Student: Let's start with the two proteins. The target is a DUF4262 domain-containing protein from Alphaproteobacteria, possibly just one domain of it, and the binder is a 63-residue minibinder.
Target sequence: MSKYSDYEEKVLSIIDKHGWQFTFVFDPEGLTPDFGYSVGFTTSLGAPEFIIFGLPRELMNSMLWEIHRQIKEGAIPTDGMRWNGLLEGFDCISRKATHKNLHSEYTTSANWLWQEKGNEGSAEVFQIVWPGAQQGLFPWDEGCAQDVIDAQPNLWLSE
Starting binder sequence: MTLKEEFEEIKEKLKDEKLEGTMSLDEFIKKFGYVDDDDDDDNTVIISRRANIALIKYYLKEQ

Structure prediction before any mutation:
């Protein structure tokens, strides 16, 4: 009866119930950072999807919920935009993700949803970049701690 | 192992495996991924990095 597998039905069901689905991706070998991304902001908000690296699962989920709320209230995501309220005491910056392997390596299910809805091309994605807690430095700032840099792959660089 | 090496290894494995003809998406997720049905975050699916990359094969339907 359904053309979807149980897995696909679960994803669609979560989007229907909550407006979006949080996909948390972990590396059991611990060689690459964990990340989380949204699936369904396109459906509930008509907005891009978002990806965050290198934070605890529950925190990344909370940050994406706050982005959802702010977009619902009128925020328009742009490259280089500062986001207040995602992390206590610190702004984050959204960067438009242009990496060649974005959808093949990271946001696979967000792109699946985009195409499953009959849309041309690929889903638009922004990466949320967070600063190191001690000095408030972003990965592109001189002096940023290496662990903050290593936790956050650069998806905003085209190459 | 780097991300590039991991992705190429999975691609090569998928190239020789007949995943679309012999394994459903649900069987694939059960074997190579992890889906948390509990109400821990209510909106959450948890999968491994390898499973997330390999989902492309099922989504593209021509590979």
């Amino acid at each position: 009866m359904s053309k979807y597998s149980d897995y696909e039905e679960k994803v669609l069901s979560i989007i229907d119930k909550h407006g979006w689905q949080f996909t948390f991706v972990f590396d059991p070998e611990g060689l690459t950072p964990d990340f989380g991304y949204s699936v369904g902001f396109t459906t509930s908000l008509g907005a891009p999807e978002f990806i965050i690296f290198g934070l605890p699962r529950e925190l990344m989920n909370s940050m994406l919920w706050e982005i959802h709320r702010q977009i619902k209230e009128g925020a328009i995501p742009t490259d280089g935009m500062r986001w207040n309220g995602l992390l206590e005491g610190f702004d984050c910056i959204s960067r438009k993700a242009t990496h060649k392997n974005l959808h093949s390596e990271y946001t696979t299910s967000a792109n699946w949803l985009w195409q499953e809805k009959g849309n041309e091309g690929s889903a638009e994605v922004f990466q949320i970049v967070w600063p190191g807690a001690q000095q408030g430095l972003f990965p592109w700032d001189e002096g940023c701690a290496q662990d903050v840099i290593d936790a956050q792959p650069n998806l905003w660089l085209s190459e | 192992m780097t991300l590039k090496e991991e992705f190429e290894e999975i691609k090569e494995k998928l190239k020789d495996e007949k995943l679309e003809g012999t394994m459903s998406l649900d069987e694939f997720i059960k074997k190579f991924g992890y889906v948390d049905d509990d109400d821990d975050d209510d909106n959450t699916v948890i999968i491994s990095r390898r499973a997330n990359i390999a989902l492309i094969k099922y989504y593209l339907k021509e590979q």
How does this design sit on the target?

Tutor: Its center is a short strand, V45 to S48, whose backbone pairs with the target's strand from F22 to F26. V45 also lies against the target's Y7 and Q21, I46 against F24, F26 and R57, and I47 against T23 and V25. In the loop just before, D42 forms a salt bridge with the target's K17. The helix that follows adds R49, in a salt bridge with the target's E105, N52, bonded to Y37 and T108, and Y59, near S109 and W112. A second helix brings L25, D26 and I29 to the target's S5, D6 and Y7.

Student: And how do we know what each replacement does?

Tutor: Only by computation. The effect of every replacement was computed from interface scores, not measured by experiment, and the structures are computed models too.

Student: Trial 1 is L3N+V45I+I56V+K57V. V45 touches the target's Y7 and Q21, I56 touches S104, L3 only grazes E105, and K57 has no steady contact. What happens?

Tutor: The variant scores far above the starting design, so all four replacements carry forward into the current lead. I45 keeps the strand pairing and now also reaches the target's K10, V11 and I14, while V56 adds T108 to S104. N3 and V57 gain little themselves. The larger greasy side chain at 45 probably helps by covering more of the target's helix, though the four changes were never separated.

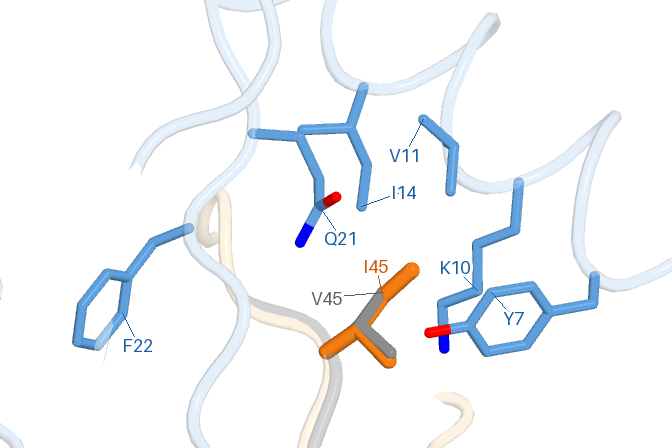
V45I beside the target's Y7, K10, V11, I14, Q21 and F22, with the old side chain in gray, the new one in orange and the target in blue. The close-ups each come from a single predicted structure, whose polar contacts are dashed; the text follows the consensus of the predictions, so the two can differ.

Student: Trial 2 makes N43D+I47L on that lead. N43, in the loop before the strand, rests on the target's H18 and W65, bonds to N61 and pairs by backbone with F22. I47, in the strand, covers Y7 and V25. How does the pair fare?

Tutor: It is predicted to be strongly deleterious, and the current lead stays. D43 swaps its old contacts for a salt bridge with the target's K17 and a hydrogen bond to H18, while still resting on H18. L47 keeps the backbone pairing but touches T23 instead of Y7 and V25. The change of side-chain shape at 47 may be what hurts, but this trial alone can't say which replacement is to blame.

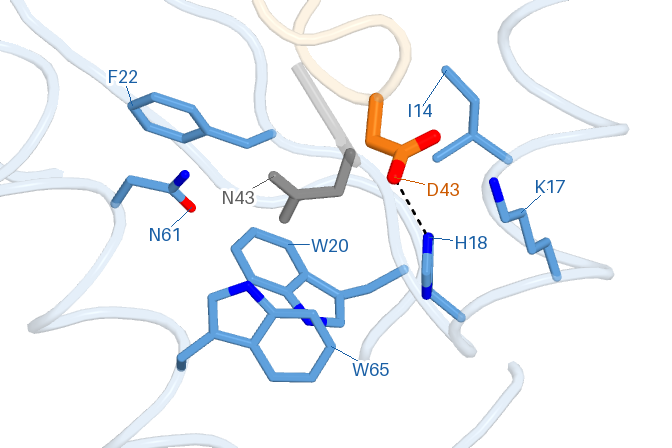
N43D beside the target's I14, K17, H18, W20, F22, N61 and W65.

Student: Trial 3 is E6L+N43D. So N43D returns, with the same old contacts, this time beside a change at E6, a first-helix residue that has no steady contact with the target.

Tutor: It is a better predicted binder, by a plain margin, and both replacements join the current lead. D43 again forms the salt bridge with the target's K17 and the hydrogen bond to H18. L6 still touches nothing on the target steadily. Elsewhere, R50 gains a salt bridge with the target's E29. A negative side chain facing a lysine is a sensible match, but E6L may share the credit. The result also shows that N43D need not be harmful, which shifts suspicion for trial 2 toward I47L.

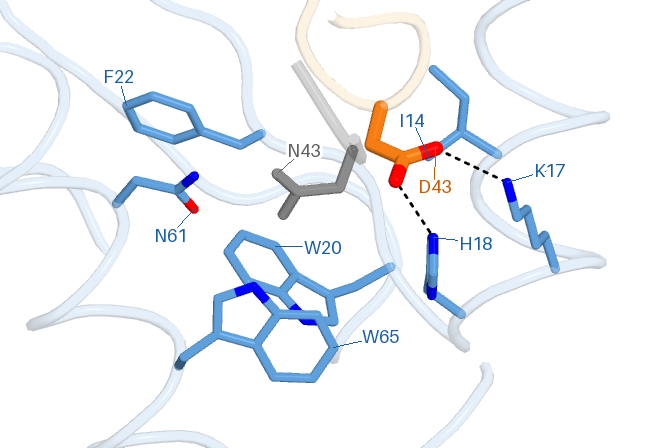
N43D, here made alongside E6L, with the target's I14, K17, H18, W20, F22, N61 and W65.

Student: Trial 4 tries I45T+R49Y. In the current lead, I45 covers the target's Y7, K10, V11, Q21 and T23. R49, at the start of the third helix, forms a salt bridge with D27 and also lies against T32.

Tutor: The variant scores far below the current lead, which is kept. T45 holds on to Y7 and gains a hydrogen bond to Q21, but loses K10, V11 and T23. Y49 touches more residues than before, including the target's V25, L31 and F35, yet has no charge to offer D27. The likely costs are a smaller, more polar side chain at 45 and the lost salt bridge, in unknown proportion.

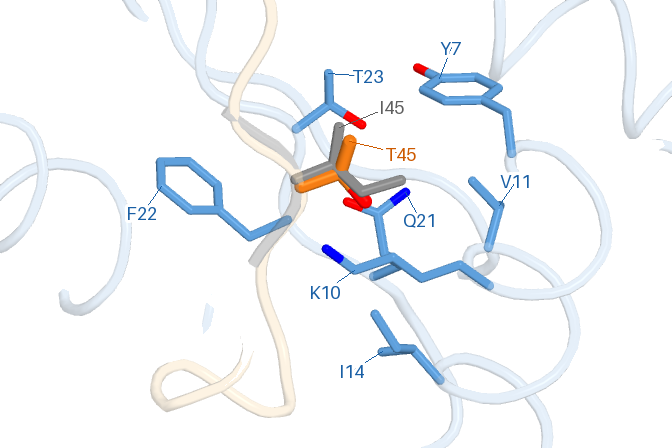
I45T beside the target's Y7, K10, V11, I14, Q21, F22 and T23.

Student: Trial 5 is N3Q+D41E+N52G+L55W. N3 hydrogen-bonds to the target's E105, N52 lies on V25 and bonds to the backbone of Y106, L55 rests on Y7, and D41 has no steady contact.

Tutor: A far poorer predicted binder, so the lead is unchanged. The model gives no trustworthy placement for this variant, which means no new contacts can be read. One plausible factor is N52G: glycine has no side chain with which to replace asparagine's hydrogen bond.

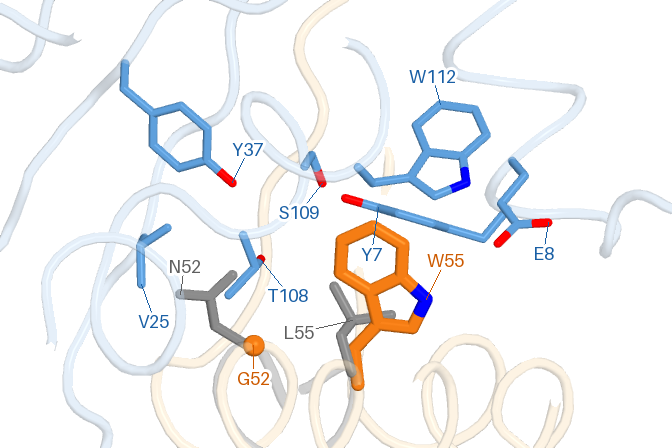
L55W and N52G beside the target's Y7, E8, V25, Y37, T108, S109 and W112.

Student: In trial 6 the replacements are I29V+I45F+R49H+N52S. I29 touches Y7, and I45, R49 and N52 have the contacts we've covered.

Tutor: Predicted to be strongly deleterious; the current lead stands. V29 still meets the target's Y7. F45 keeps Y7 and the backbone pairing but drops K10, V11, Q21 and T23. H49 loses the salt bridge with D27 while bonding to T32 and to the backbone of E105, and S52 bonds to T108. New hydrogen bonds don't rescue the score, perhaps because the flat ring at 45 suits this patch less well than isoleucine.

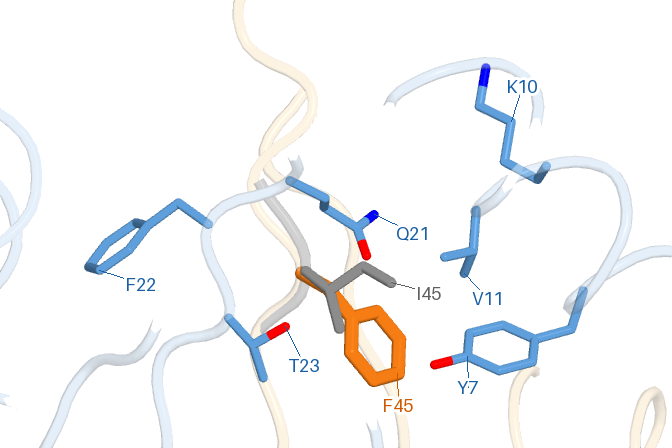
I45F beside the target's Y7, K10, V11, Q21, F22 and T23.

Student: Trial 7 is D43Q+I47F+S48N+R49K. D43 has its salt bridge with K17, I47 covers Y7 and V25, S48 touches F26, and R49 holds D27.

Tutor: It falls far below the current lead, which remains in place. Again there is no reliable pose, so the new contacts are unknown. Glutamine is uncharged and can't keep the salt bridge with the target's K17, which may contribute, but four changes at once leave the main cause open.

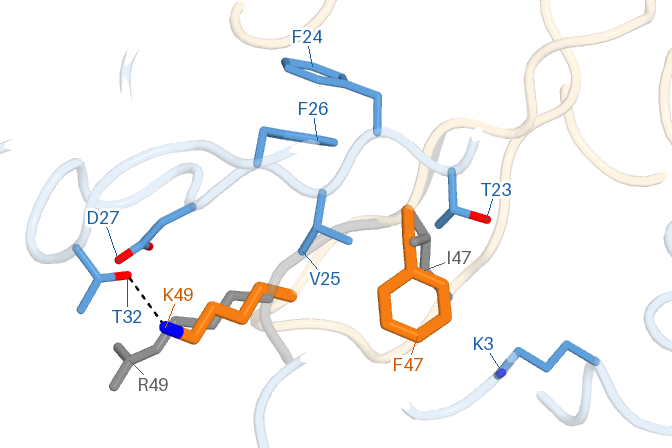
R49K and I47F beside the target's K3, T23, F24, V25, F26, D27 and T32.

Student: Trial 8 combines L25E+D43V+T44N+I46E. L25, in the second helix, touches S5 and E8. D43 faces K17 and H18, T44 lies on F22, and I46 sits among F24, F26 and R57.

Tutor: The prediction is much poorer, and the lead doesn't change. The binder can't be placed with confidence. Charge offers a likely reason: E46 would bring a negative group to two phenylalanines, and E25 would bring one near the target's own E8.

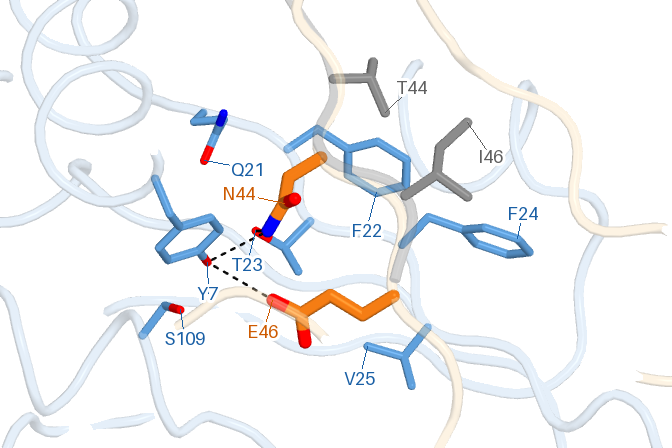
T44N and I46E beside the target's Y7, Q21, F22, T23, F24, V25 and S109.

Student: Trial 9 is I29Y+Y59I. I29 rests on the target's Y7. Y59, near the end of the third helix, hydrogen-bonds to E8 and lies against T108 and W112.

Tutor: This one is a far poorer predicted binder, and the current lead is retained. Y29 ends up with no steady contact, and I59 keeps only E8. L25 also leaves S5 and E8 for Y7. Isoleucine's side chain can't form the hydrogen bond that tyrosine made, which probably accounts for part of the drop.

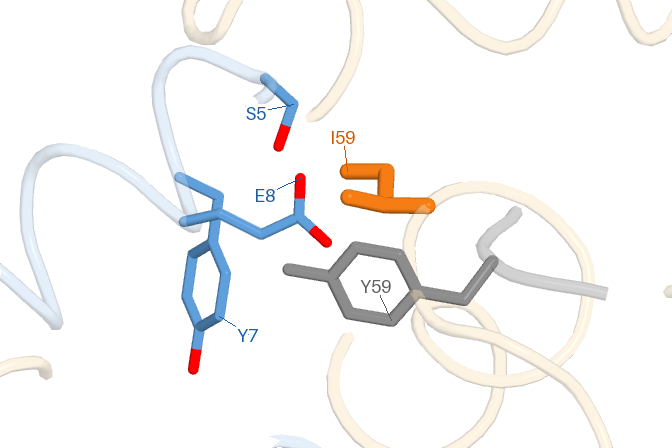
Y59I beside the target's S5, Y7 and E8, with the old binder laid onto the new pose.

Student: Trial 10 is L25M+D37E+I45M+V56I. L25 and I45 have their familiar contacts, D37 only grazes K10, and V56 lies on S104 and T108.

Tutor: Predicted to be neutral: the score is about the same, so the current lead is kept. M25 still meets S5 and E8, M45 exchanges T23 for I14, and I56 adds E105. E37 loses its slight touch on K10. D43 trades its bonds to K17 and H18 for ones to N61 and W65. The three greasy side chains give way to others of similar character, which may be why so little changes.

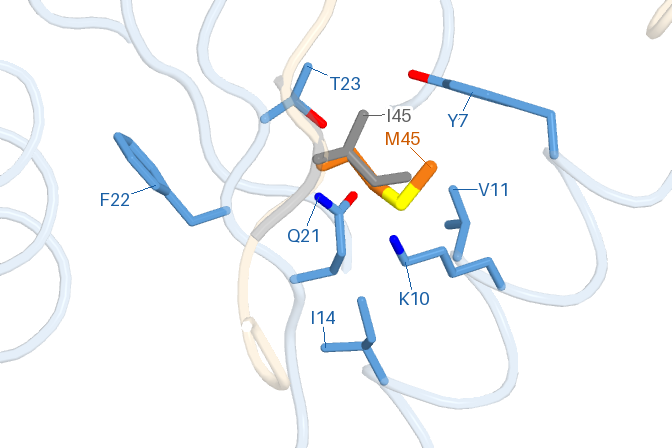
I45M beside the target's Y7, K10, V11, I14, Q21, F22 and T23.

Student: Trial 11 is I45F+I46L, both in the strand. I45 covers Y7, K10, V11, Q21 and T23, and I46 covers F24, F26 and R57.

Tutor: It scores far below the current lead, which stays. F45 now keeps most of its neighbors and adds I14, so lost contact at 45 isn't the whole story. L46 touches only R57, and the salt bridge from D43 to K17 disappears. Losing the cover over the target's two phenylalanines may matter most, though F45 could also be a poor fit.

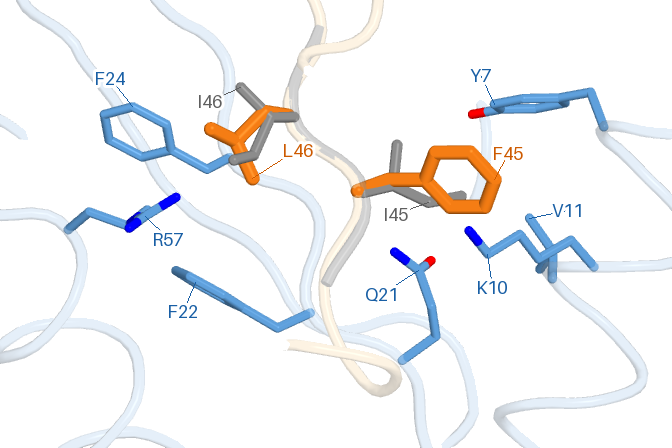
I45F and I46L beside the target's Y7, K10, V11, Q21, F22, F24 and R57.

Student: Trial 12 is M1Y+Y34F+D43E+Y59T. M1 grazes L31, Y34 rests on Y7, D43 pairs with K17, and Y59 reaches E8, T108 and W112.

Tutor: The combination is predicted to be strongly deleterious, so nothing carries forward. No dependable pose emerges. Threonine is much smaller than tyrosine and has no ring, so Y59T probably gives up much of the cover over the target's W112.

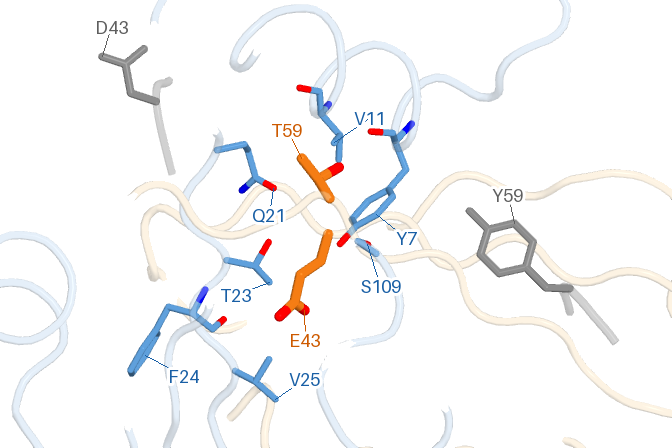
Y59T and D43E beside the target's Y7, V11, Q21, T23, F24, V25 and S109, with the variant laid onto the earlier design's pose.

Student: Trial 13 is L25F+D43S. L25 touches S5 and E8, and D43 has its salt bridge with K17 and its bond to H18.

Tutor: Far below the current lead, which is unchanged. F25 meets S5 and Y7 rather than E8. S43 still touches H18 and pairs by backbone with F22, but the charge facing K17 is gone. That loss is a reasonable suspect, alongside the bulkier ring at 25.

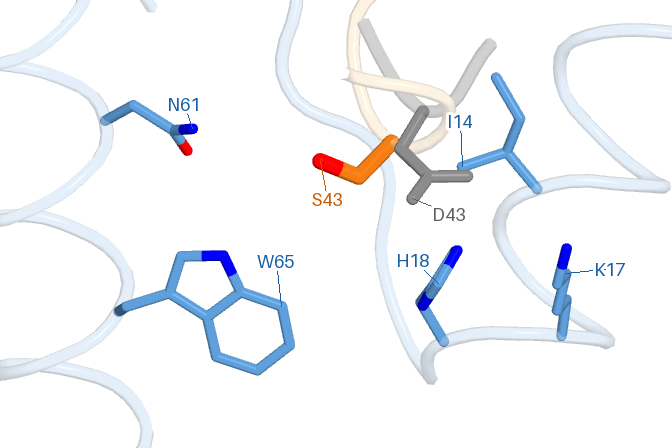
D43S beside the target's I14, K17, H18, N61 and W65.

Student: Trial 14 keeps L25F but joins it to D37S. D37 only grazes the target's K10.

Tutor: Another far poorer predicted binder, and the lead holds. F25 touches S5 but not E8, while S37 grazes K10 just as before. These small shifts don't explain so large a fall. An aromatic ring may simply suit position 25 badly, since methionine there did no harm in trial 10.

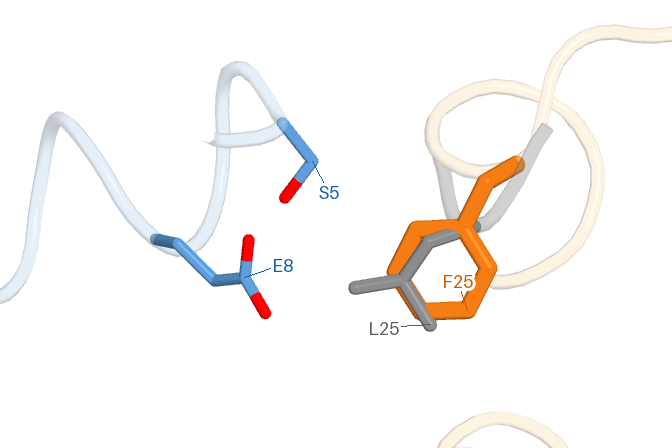
L25F beside the target's S5 and E8.

Student: Trial 15 is N3Q+I46M. N3 bonds to E105, and I46 covers F24, F26 and R57.

Tutor: Predicted to be strongly deleterious, leaving the current lead in place. Q3 still lies against E105 but without the hydrogen bond. M46 keeps F24 and R57 and loses F26, and R49 loses its salt bridge with D27. Weaker cover over F26 is a likely part of the cost.

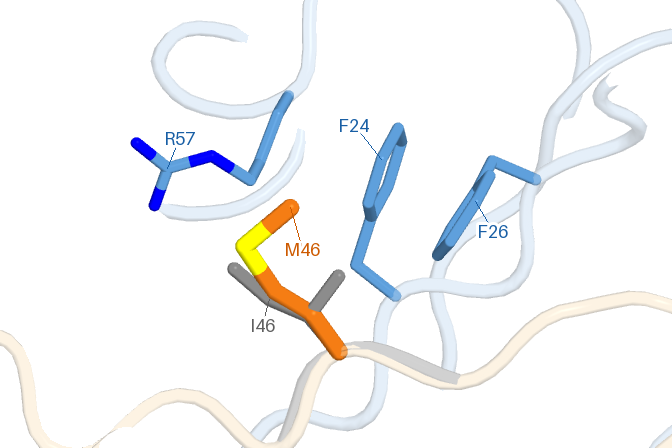
I46M beside the target's F24, F26 and R57.

Student: Trial 16 is D43E+I47A. D43 pairs with K17, and I47 covers Y7 and V25.

Tutor: The score is far lower, so the lead stays. There is no confident placement to inspect. Glutamate keeps the negative charge, whereas alanine is much smaller than isoleucine, so lost greasy cover at 47 is the likelier problem.

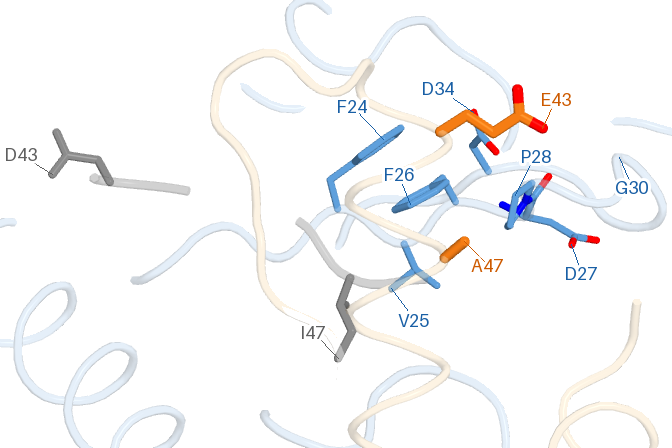
I47A and D43E beside the target's F24, V25, F26, D27, P28, G30 and D34, with the variant laid onto the earlier design's pose.

Student: Trial 17 is N3L+R49K. N3 bonds to E105, and R49 has its salt bridge with D27.

Tutor: This is a much poorer predicted binder; the current lead remains. L3 still touches E105 but can't hydrogen-bond through its side chain. K49 stays by D27 and bonds to T32, yet the salt bridge is lost, as is the one from R50 to E29. Fewer polar links to the target's acidic residues probably explain some of the fall.

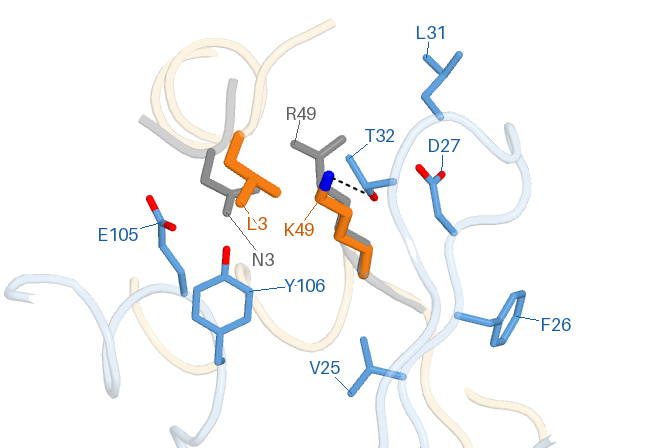
R49K and N3L beside the target's V25, F26, D27, L31, T32, E105 and Y106.

Student: Trial 18 is Y34V+S48A+R50W+L55I. Y34 and L55 both rest on Y7, S48 lies on F26, and R50 has a salt bridge with E29.

Tutor: Far below the lead again, and none of it is kept. The pose is too uncertain to read. Tryptophan has no charge to offer the target's E29, which is one plausible loss among four changes.

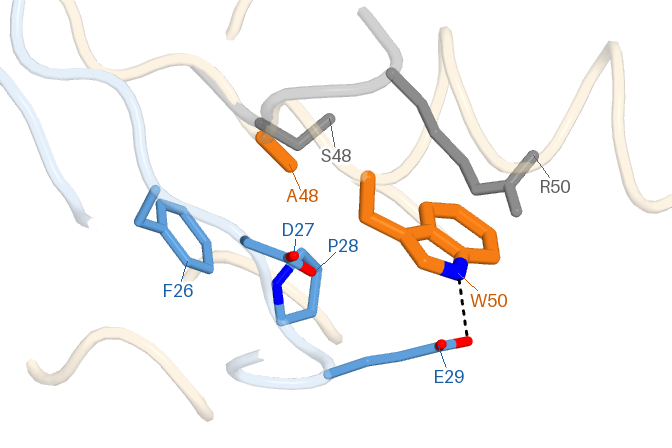
S48A and R50W beside the target's F26, D27, P28 and E29.

Student: Trial 19 is I46L+I47Y+R49K+N52F. The two isoleucines cover F24, F26, R57, Y7 and V25, R49 holds D27, and N52 bonds to the backbone of Y106.

Tutor: Predicted to be strongly deleterious, and the current lead survives. Once more the model offers no reliable contacts. Phenylalanine's side chain can't make asparagine's hydrogen bond, so N52F may be costly, but the other three changes could be too.

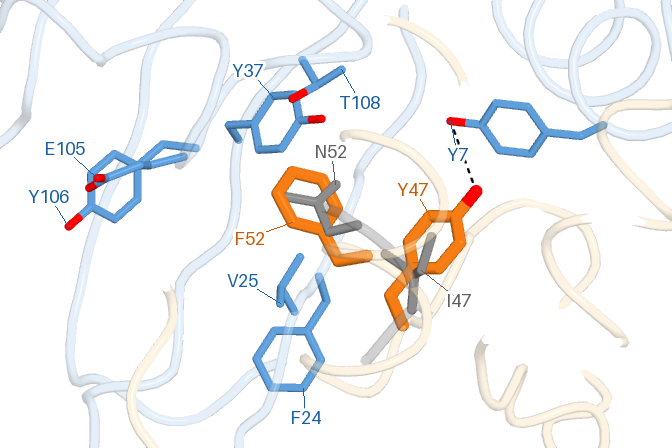
N52F and I47Y beside the target's Y7, F24, V25, Y37, E105, Y106 and T108.

Student: So which design comes out on top?

Tutor: The one from trial 3, which carries L3N+E6L+N43D+V45I+I56V+K57V and scores far above the start.
Final binder sequence: MTNKELFEEIKEKLKDEKLEGTMSLDEFIKKFGYVDDDDDDDDTIIISRRANIALVVYYLKEQ

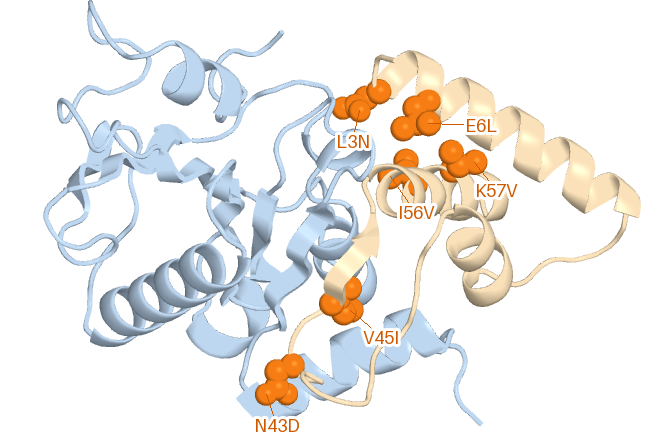
The whole final complex, with the target in pale blue, the binder in pale orange and the side chains that differ from the start as orange spheres.

Student: What does this target want from a binder?

Tutor: The predictions favor a greasy strand paired with the target's F22 to F26. Position 45 wants a mid-sized greasy side chain: isoleucine is in the best design and methionine was tolerated, while threonine and phenylalanine appeared only in losing sets. Isoleucine is the safest choice at 46 and 47, since every substitute tried there came with a large drop.

Around that strand, charge and polarity should match the target. Aspartate at 43 can face K17, arginine at 49 can face D27, and arginine at 50 can face E29. Asparagine suits 3, near E105, and 52, near the backbone of Y106. Tyrosine at 59 serves E8, T108 and W112 together. At 25, leucine or methionine looks better than phenylalanine or glutamate.

So the predictions advise against acids facing the phenylalanines, rings at 25 or 45, and trimming at 47 or 59. Hold these lessons loosely, though: every trial changed at least two residues, so no position was tested alone, and a new contact did not guarantee a better score.